# Side-chain changes in a minibinder against an Acidobacteriota tetratricopeptide repeat protein

Target, a tetratricopeptide repeat protein from Acidobacteriota: MDRVTRHDLKTDKFVEEVGQTVHYVDEHRSEMIRYGGIALAVIVLAAGGWFFYQSRKAERQVALMHAVETYNAPIMPTPRDGVKSFTVQADKDKALSQELNDLATKYSGSEEAAAAVYMLGLNAADAAKLDEAERYLKRASEEGGAEYGSLAKLSLAQLYAGTGKQADAEKLLRGLIENPTMFVAKDQATLVLARIIAKTKPEEAKKLLEPLRTVNGPISRIAIQAIAEISSGK

Starting binder: SEELEAALEEVFSDEAADRFKRYGVDPEEALEKFRSALPSFFEALQENRPDDFDESDLLHYKIFSIGYVSFAIREYRAQ

Modelled complex:
């Protein structure tokens, strides 16, 4: 027997325990590799999700750009290659309406869908299809968010003022004054309201315009002129 | 600013003129009435434009310009 040769039983156990510890680390290294794989998978899914979102945004914007191109397409006797055009207005109107409706349905809840609904409302109003215009502009006002919702409300207020619904127009415009947006400024909504009520409520119209007389820019001149017109009984 | 000006020039495009004519509106008279009788919605928008302005915004300003033409048509009819 030799206490130093092969080793102590405790020394053999230490080597065996170190071996088990190394083996244990190898097993946990395998789990660390698995967690690393899961983390990579999560990153790939997040990147894929972000790419899909960006691709869908670009798709919506391209669709809206095509609708604007259709809106601006000329009526020409003979179509030309590379130039979007129509020979008959009715064909253009049908194509535009279908393109805008398809966009609004396919991308429902997007800003681009709201822009499409707004444009449908404008086209109906321009054609004096007042019931149709009201339906589209109401939808855009409710679904369009801050920008297209406010633009739709402005157009709807103009429609109401022109169809004997002044109270409804006033309500919309007062709401726009309280919640201005990039496309509908407070002062602009105030000028429109004053114009709509000028004949029926001339003193209130002048009261709305009074603060605008000293605002920087062209609004002050317009407000001064509007007050003068109301005061002269125009 | 240059991109905004280009987008706003579409208000006076051949299509805008055709829409005025199609709906019984004299383009020159409508624009004069709008500028002289209603606040310049166009000028107010230029003064209130955001500090940062990208190409996505340009598309939306084109649609705003379409709304401007439509607004002018209805104001002409209301006289």

All structures and binding effects described here came from prediction rather than measurement.

## The central face of binder helix 3

The S13L/I63E/I66V candidate's predicted grip on the target was far looser than the starting design's. No reliable complex emerged. In binder helix 3, Ile63 had nestled among target Leu64, Val68, Tyr118, Met119 and Tyr148, where burying a charged glutamate would probably be costly. However, valine also shortened Ile66, which lay against target Tyr71, and leucine enlarged Ser13 in helix 1, which had grazed target Asn72.

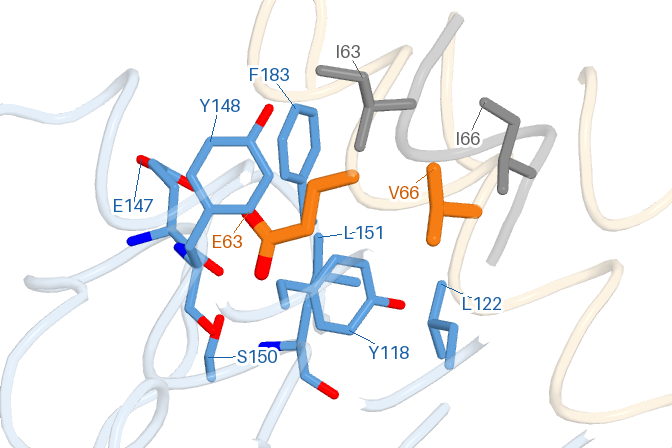
I63E and I66V laid onto the earlier pose near target Tyr118, Leu122 and Tyr148, with old side chains gray, new ones orange and target residues blue. Throughout, dashed lines are the polar contacts of just the one model drawn; the text counts only contacts that most of the models share.

L45K/L59K/F64D left the modelled hold much weaker than the starting design's, with no dependable placement. Leu45 in helix 2 had met target Phe183. In helix 3, Leu59 had covered target Leu64, Met65 and Val68, and Phe64 had touched target Leu151. Each change brought a charge to a nonpolar surface, a likely source of the loss.

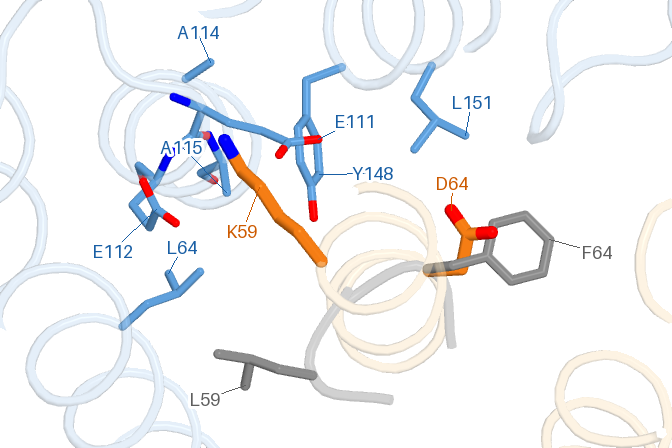
L59K and F64D laid onto the earlier pose near target Leu64, Tyr148 and Leu151.

A prediction for E55L/Y68W/A78Q indicated improved binding. None of these helix 3 positions had engaged the target consistently. Now Leu55 reached target Gln61, while Trp68 lay against target Leu154 and Gln188 and hydrogen-bonded to the backbone of target Phe183, as its large ring and NH group allow. Gln78 found no lasting partner.

The binder also repositioned. In helix 2, Glu32 gained a salt bridge to target Arg221 and Ser36 a hydrogen bond to target Gln188, while binder His60 lost its hydrogen bond to target Tyr148. Trp68 was a plausible but unisolated contributor. All three changes were carried forward in the best design so far.

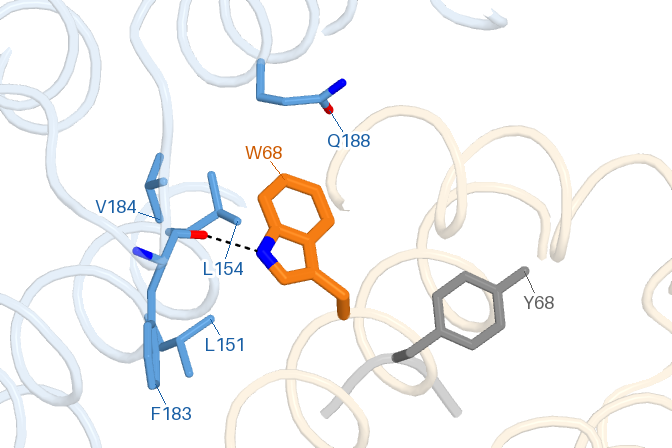
Y68W beside target Leu154, Phe183 and Gln188.

## Binder helix 2 and the ends of helix 3

With F41Q/I66T/E75R, the binder was predicted to hold the target far less firmly than the best design so far, and its position became uncertain. Phe41 in helix 2 had rested on target Met182 and Phe183, and Ile66 on target Val68 and Tyr71. Polar replacements probably suited these surfaces poorly. Arginine at 75, late in helix 3, may also have repelled nearby target Arg195.

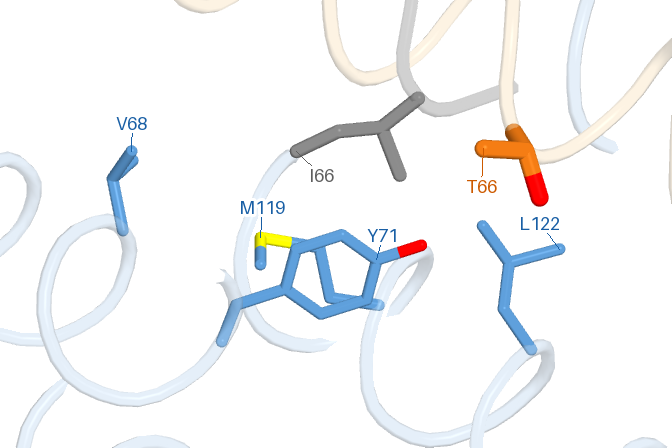
I66T beside target Val68, Tyr71 and Met119.

The L58K/S70A/E75I candidate's computed grip was also far looser, without a credible bound arrangement. Within helix 3, lysine replaced a leucine touching target Met65, alanine removed the hydroxyl of a serine against target Leu122, and isoleucine removed a charge at the fringe of target Gln158 and Arg195. These modest contacts did not clearly explain so large a loss.

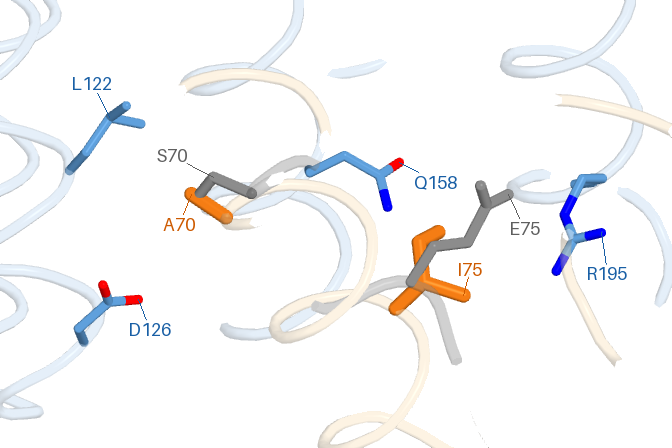
S70A and E75I near target Leu122, Asp126, Gln158 and Arg195.

Y23L/F41Y/L59K left the predicted hold much weaker, and the binder could not be placed reliably. Helix 1 lost the Tyr23 ring that lay against target Asp126, and Phe41 acquired a hydroxyl near target Met182 and Phe183. Lysine again replaced Leu59 beside target Leu64 and Met65, making that charge a recurring suspect, though it was never tested alone.

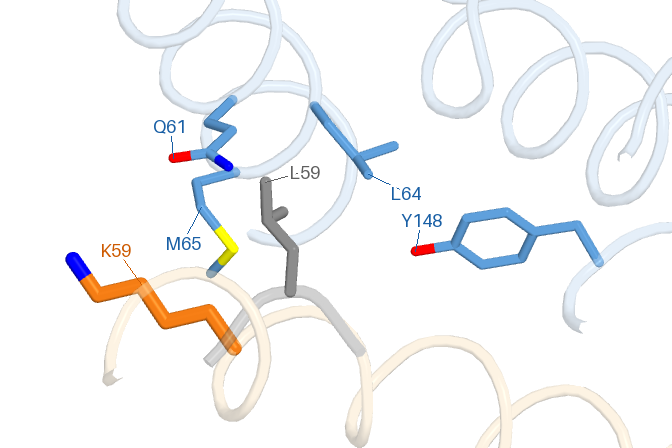
L59K beside target Gln61, Leu64 and Met65.

## Along the length of binder helix 3

Modelling of L59I/I63F/F71Q pointed to greatly impaired binding and gave no trustworthy complex. Positions 59 and 63 stayed hydrophobic but changed shape, and phenylalanine may have crowded the Ile63 site among target Leu64, Tyr118 and Tyr148. Glutamine also removed the Phe71 ring from target Leu154, Gln158 and Val192.

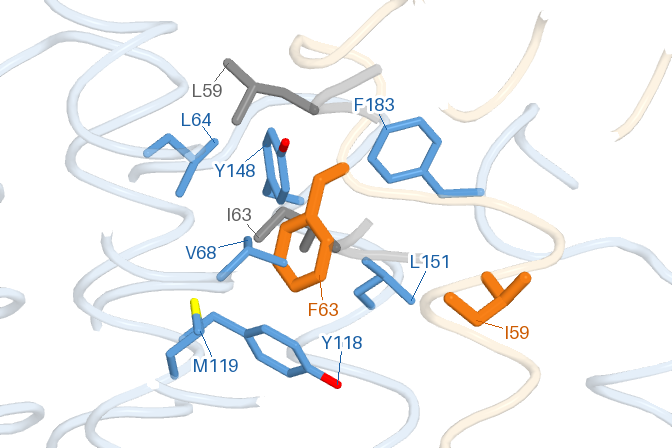
I63F and L59I near target Leu64, Val68, Tyr118 and Tyr148.

With K33M/H60F/I63W, the binder held the target far less firmly in the prediction, finding no well-defined position. Lys33 in helix 2 had touched target Ile222, and His60 in helix 3 had adjoined target Tyr148 and Phe183. Enlarging both His60 and Ile63 may have overfilled the space around target Tyr148, despite adding hydrophobic surface.

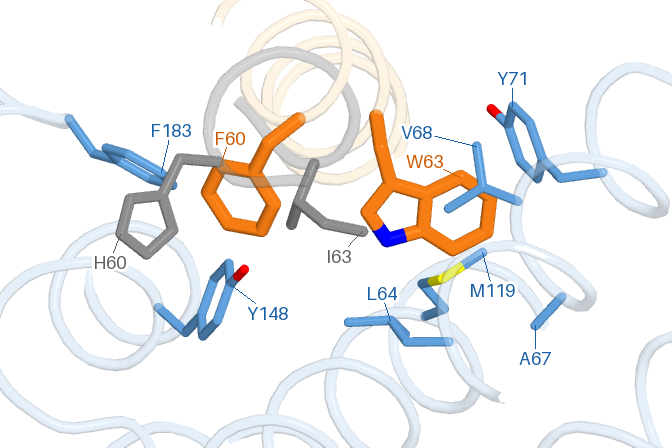
I63W and H60F laid onto the earlier pose near target Leu64, Tyr148 and Phe183.

The E15D/F71L/R74E candidate's modelled grip was far looser, and its docking was unresolved. Arg74 in helix 3 had formed a salt bridge with target Asp126, so glutamate probably turned attraction into repulsion. Position 71 also lost its ring, and aspartate shortened Glu15 in helix 1, which had reached target Asn72 and Lys92.

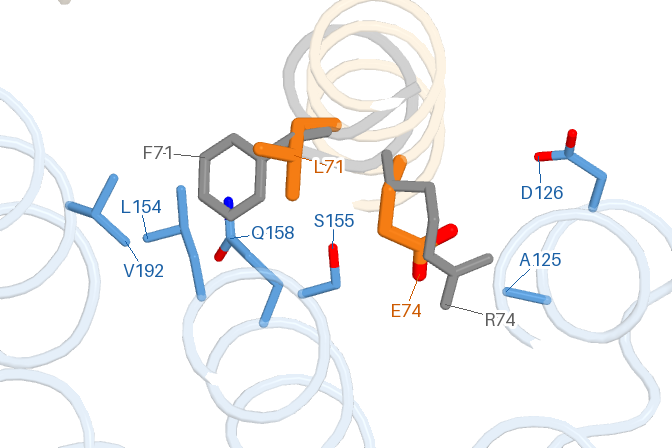
F71L and R74E near target Asp126, Leu154 and Gln158.

L59V/W68V/E75D left the predicted hold weaker than that of the best design so far. Val59 retained target Leu64 and Met65 but lost Gln61. Val68 only skimmed target Leu151, forfeiting the tryptophan's contacts and hydrogen bond. Asp75 gained a hydrogen bond to target Gln158 and a salt bridge to target Arg195, but these apparently did not compensate. The binder moved, breaking its bridges to target Lys92 and Arg221.

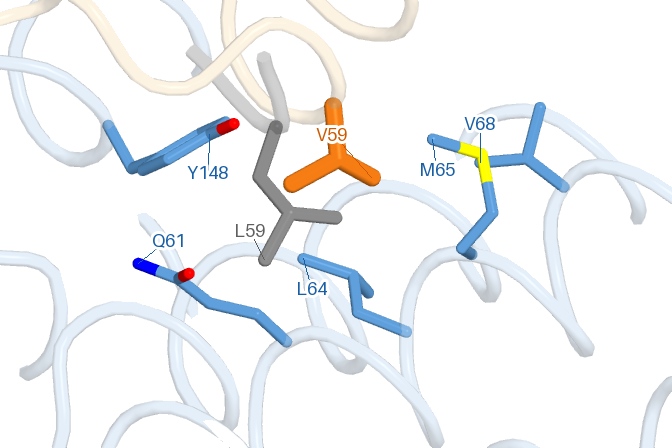
L59V beside target Gln61, Leu64 and Met65.

A computed assessment of A37N/I63F/G67I suggested much poorer binding, with no convincing complex. Ala37 in helix 2 had sat against target Gln188, and Gly67 in helix 3 had lightly brushed target Tyr118 and Leu122. Every change added bulk, and isoleucine in place of glycine may have pushed the helix away from the target.

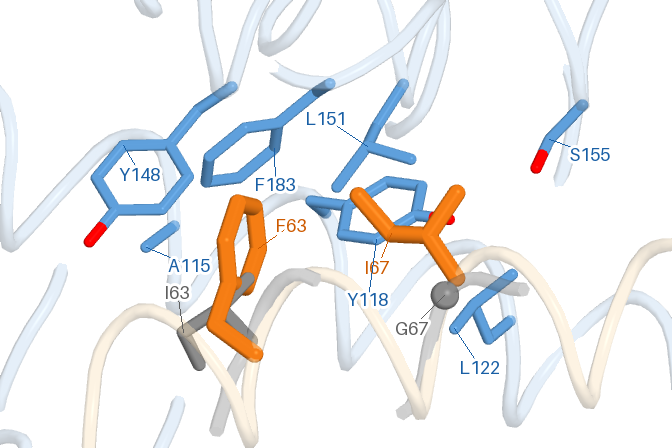
I63F and G67I laid onto the earlier pose near target Tyr118, Leu122 and Leu151.

## The flanks of the binder's core

With S56E/H60K/F71Y, the binder was predicted to hold the target about as firmly as the best design so far. Early in helix 3, Glu56 replaced a slight contact with target Gln61 by a salt bridge to target Lys57, but approached the like-charged target Glu111. Lys60 kept target Phe183 and traded Tyr148 for a bridge to target Glu147. Tyr71 kept target Gln158 but lost Leu154 and Val192. Gains and losses may have cancelled, and the candidate was not adopted.

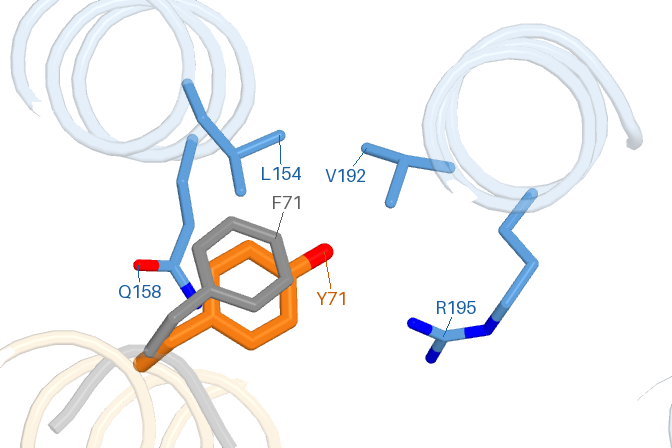
F71Y beside target Leu154, Gln158 and Val192.

The F41L/L58I/W68F candidate's predicted grip was looser than that of the best design so far. Neither Leu41 nor Phe68 maintained contact with the target, Ile58 scarcely reached target Met65, and binder Ser36 lost its hydrogen bond to target Gln188. The smaller side chains at 41 and 68 probably lacked reach, and phenylalanine could not supply tryptophan's hydrogen bond.

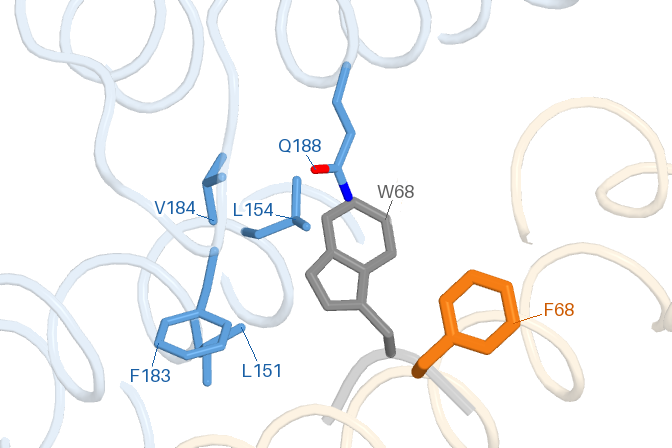
W68F beside target Leu154, Phe183 and Gln188.

D52P/H60K/F71H left the computed hold far weaker, with no secure placement. Lys60 had been tolerated in an earlier combination, which directed suspicion toward the other changes. Proline may have distorted the binder loop at position 52, which had no persistent target partner. Histidine offered a smaller, more polar ring to target Leu154 and Val192.

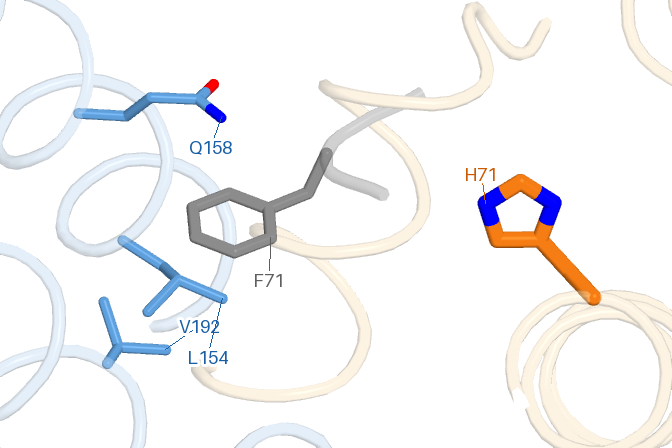
F71H laid onto the earlier pose near target Leu154, Gln158 and Val192.

The model of H60V/F64T/S70I indicated a large loss of binding. Locally, Val60 retained target Tyr148 and Phe183, Thr64 exchanged target Phe183 for Leu151, and Ile70 touched target Asp126 as well as Leu122. The binder shifted, however, and helix 2 lost its links from Glu32 to target Arg221 and Ile222 and from Ser36 to target Gln188. That displacement may have mattered more than the local contacts.

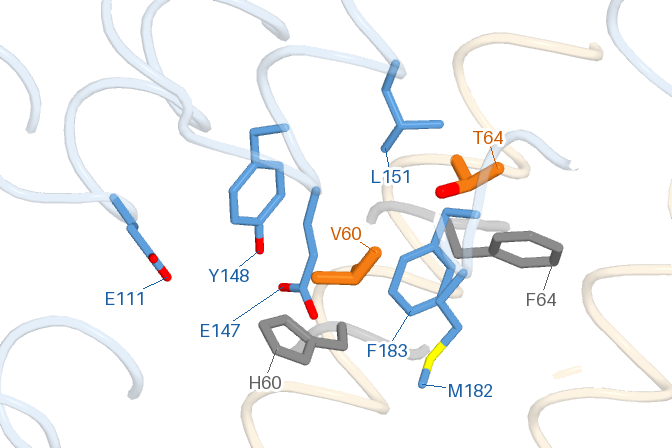
H60V and F64T near target Tyr148, Leu151 and Phe183.

With E15L/Y23F/S56E, the binder was predicted to hold the target far more firmly than the best design so far. In helix 1, Leu15 gave up the salt bridge to target Lys92, kept target Asn72 and added the ring of target Tyr71, a suitable partner for leucine. Phe23 stayed against target Asp126 without its hydroxyl. Glu56 again paired with target Lys57 near Glu111.

Binder Arg19 gained a hydrogen bond to target Asn123, and binder Arg22 contacted target Gln89 and formed a salt bridge with target Asp93. Meanwhile, binder Leu55 left target Gln61 and binder Trp68 left target Leu154. Since S56E had appeared in a neutral combination, better seating of helix 1 was a plausible explanation, although no change was isolated. All three were retained.

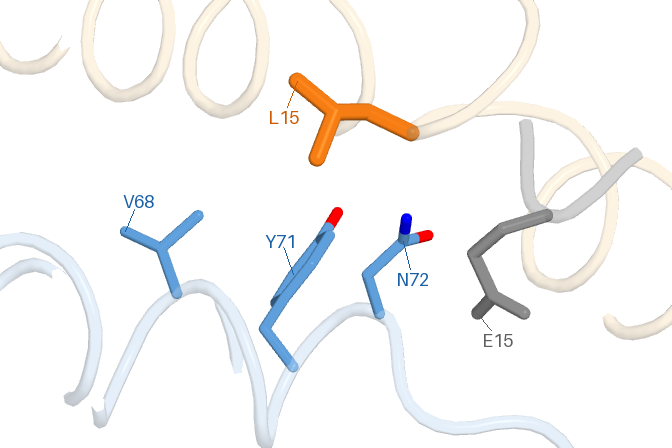
E15L near target Val68, Tyr71 and Asn72, with the old binder laid onto the new pose.

## What the predictions favored at this interface

The best design overall carried E15L/Y23F/E55L/S56E/Y68W/A78Q and gave a confidently modelled interface, with far stronger predicted binding than the start.

Final binder: SEELEAALEEVFSDLAADRFKRFGVDPEEALEKFRSALPSFFEALQENRPDDFDLEDLLHYKIFSIGWVSFAIREYRQQ

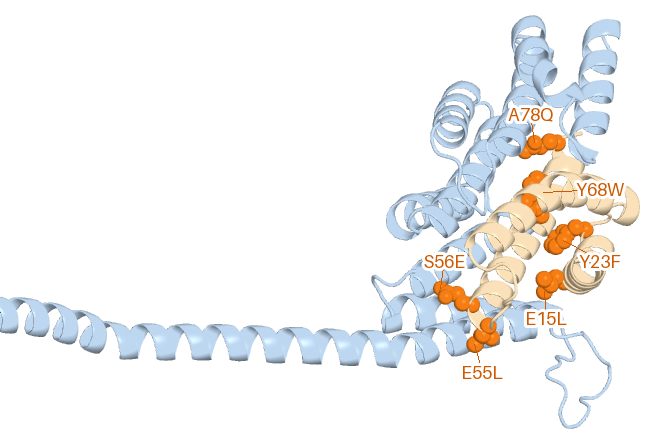
The whole final complex, with the target pale blue, the binder pale orange and side chains that differ from the start as orange spheres.

Because changes came in groups, individual preferences remained inferences. The predictions favored a closely fitted aliphatic core on binder helix 3, with Leu59, Ile63 and Ile66 covering the target surface formed by Leu64, Met65, Val68, Tyr71 and Tyr118, and small residues at binder positions 67 and 70. Binder rings bordered this core: Phe41, His60 and Phe64 at target Phe183, Trp68 at target Gln188, and Phe71 at target Leu154 and Gln158, where tyrosine appeared tolerable.

On binder helix 1, they favored Leu15 against target Tyr71 and Phe23 beside target Asp126. Complementary charges lined the rim, with binder Arg19, Arg22, Glu32 and Glu56 pairing with target Asp126, Asp93, Arg221 and Lys57, respectively. Binder Arg74 ended up hydrogen-bonded to target Gln158.

The predictions argued against charges at binder positions 59, 63 and 64, added bulk at 63 and 67, smaller side chains at 41, 68 and 71, and an acidic residue at 74.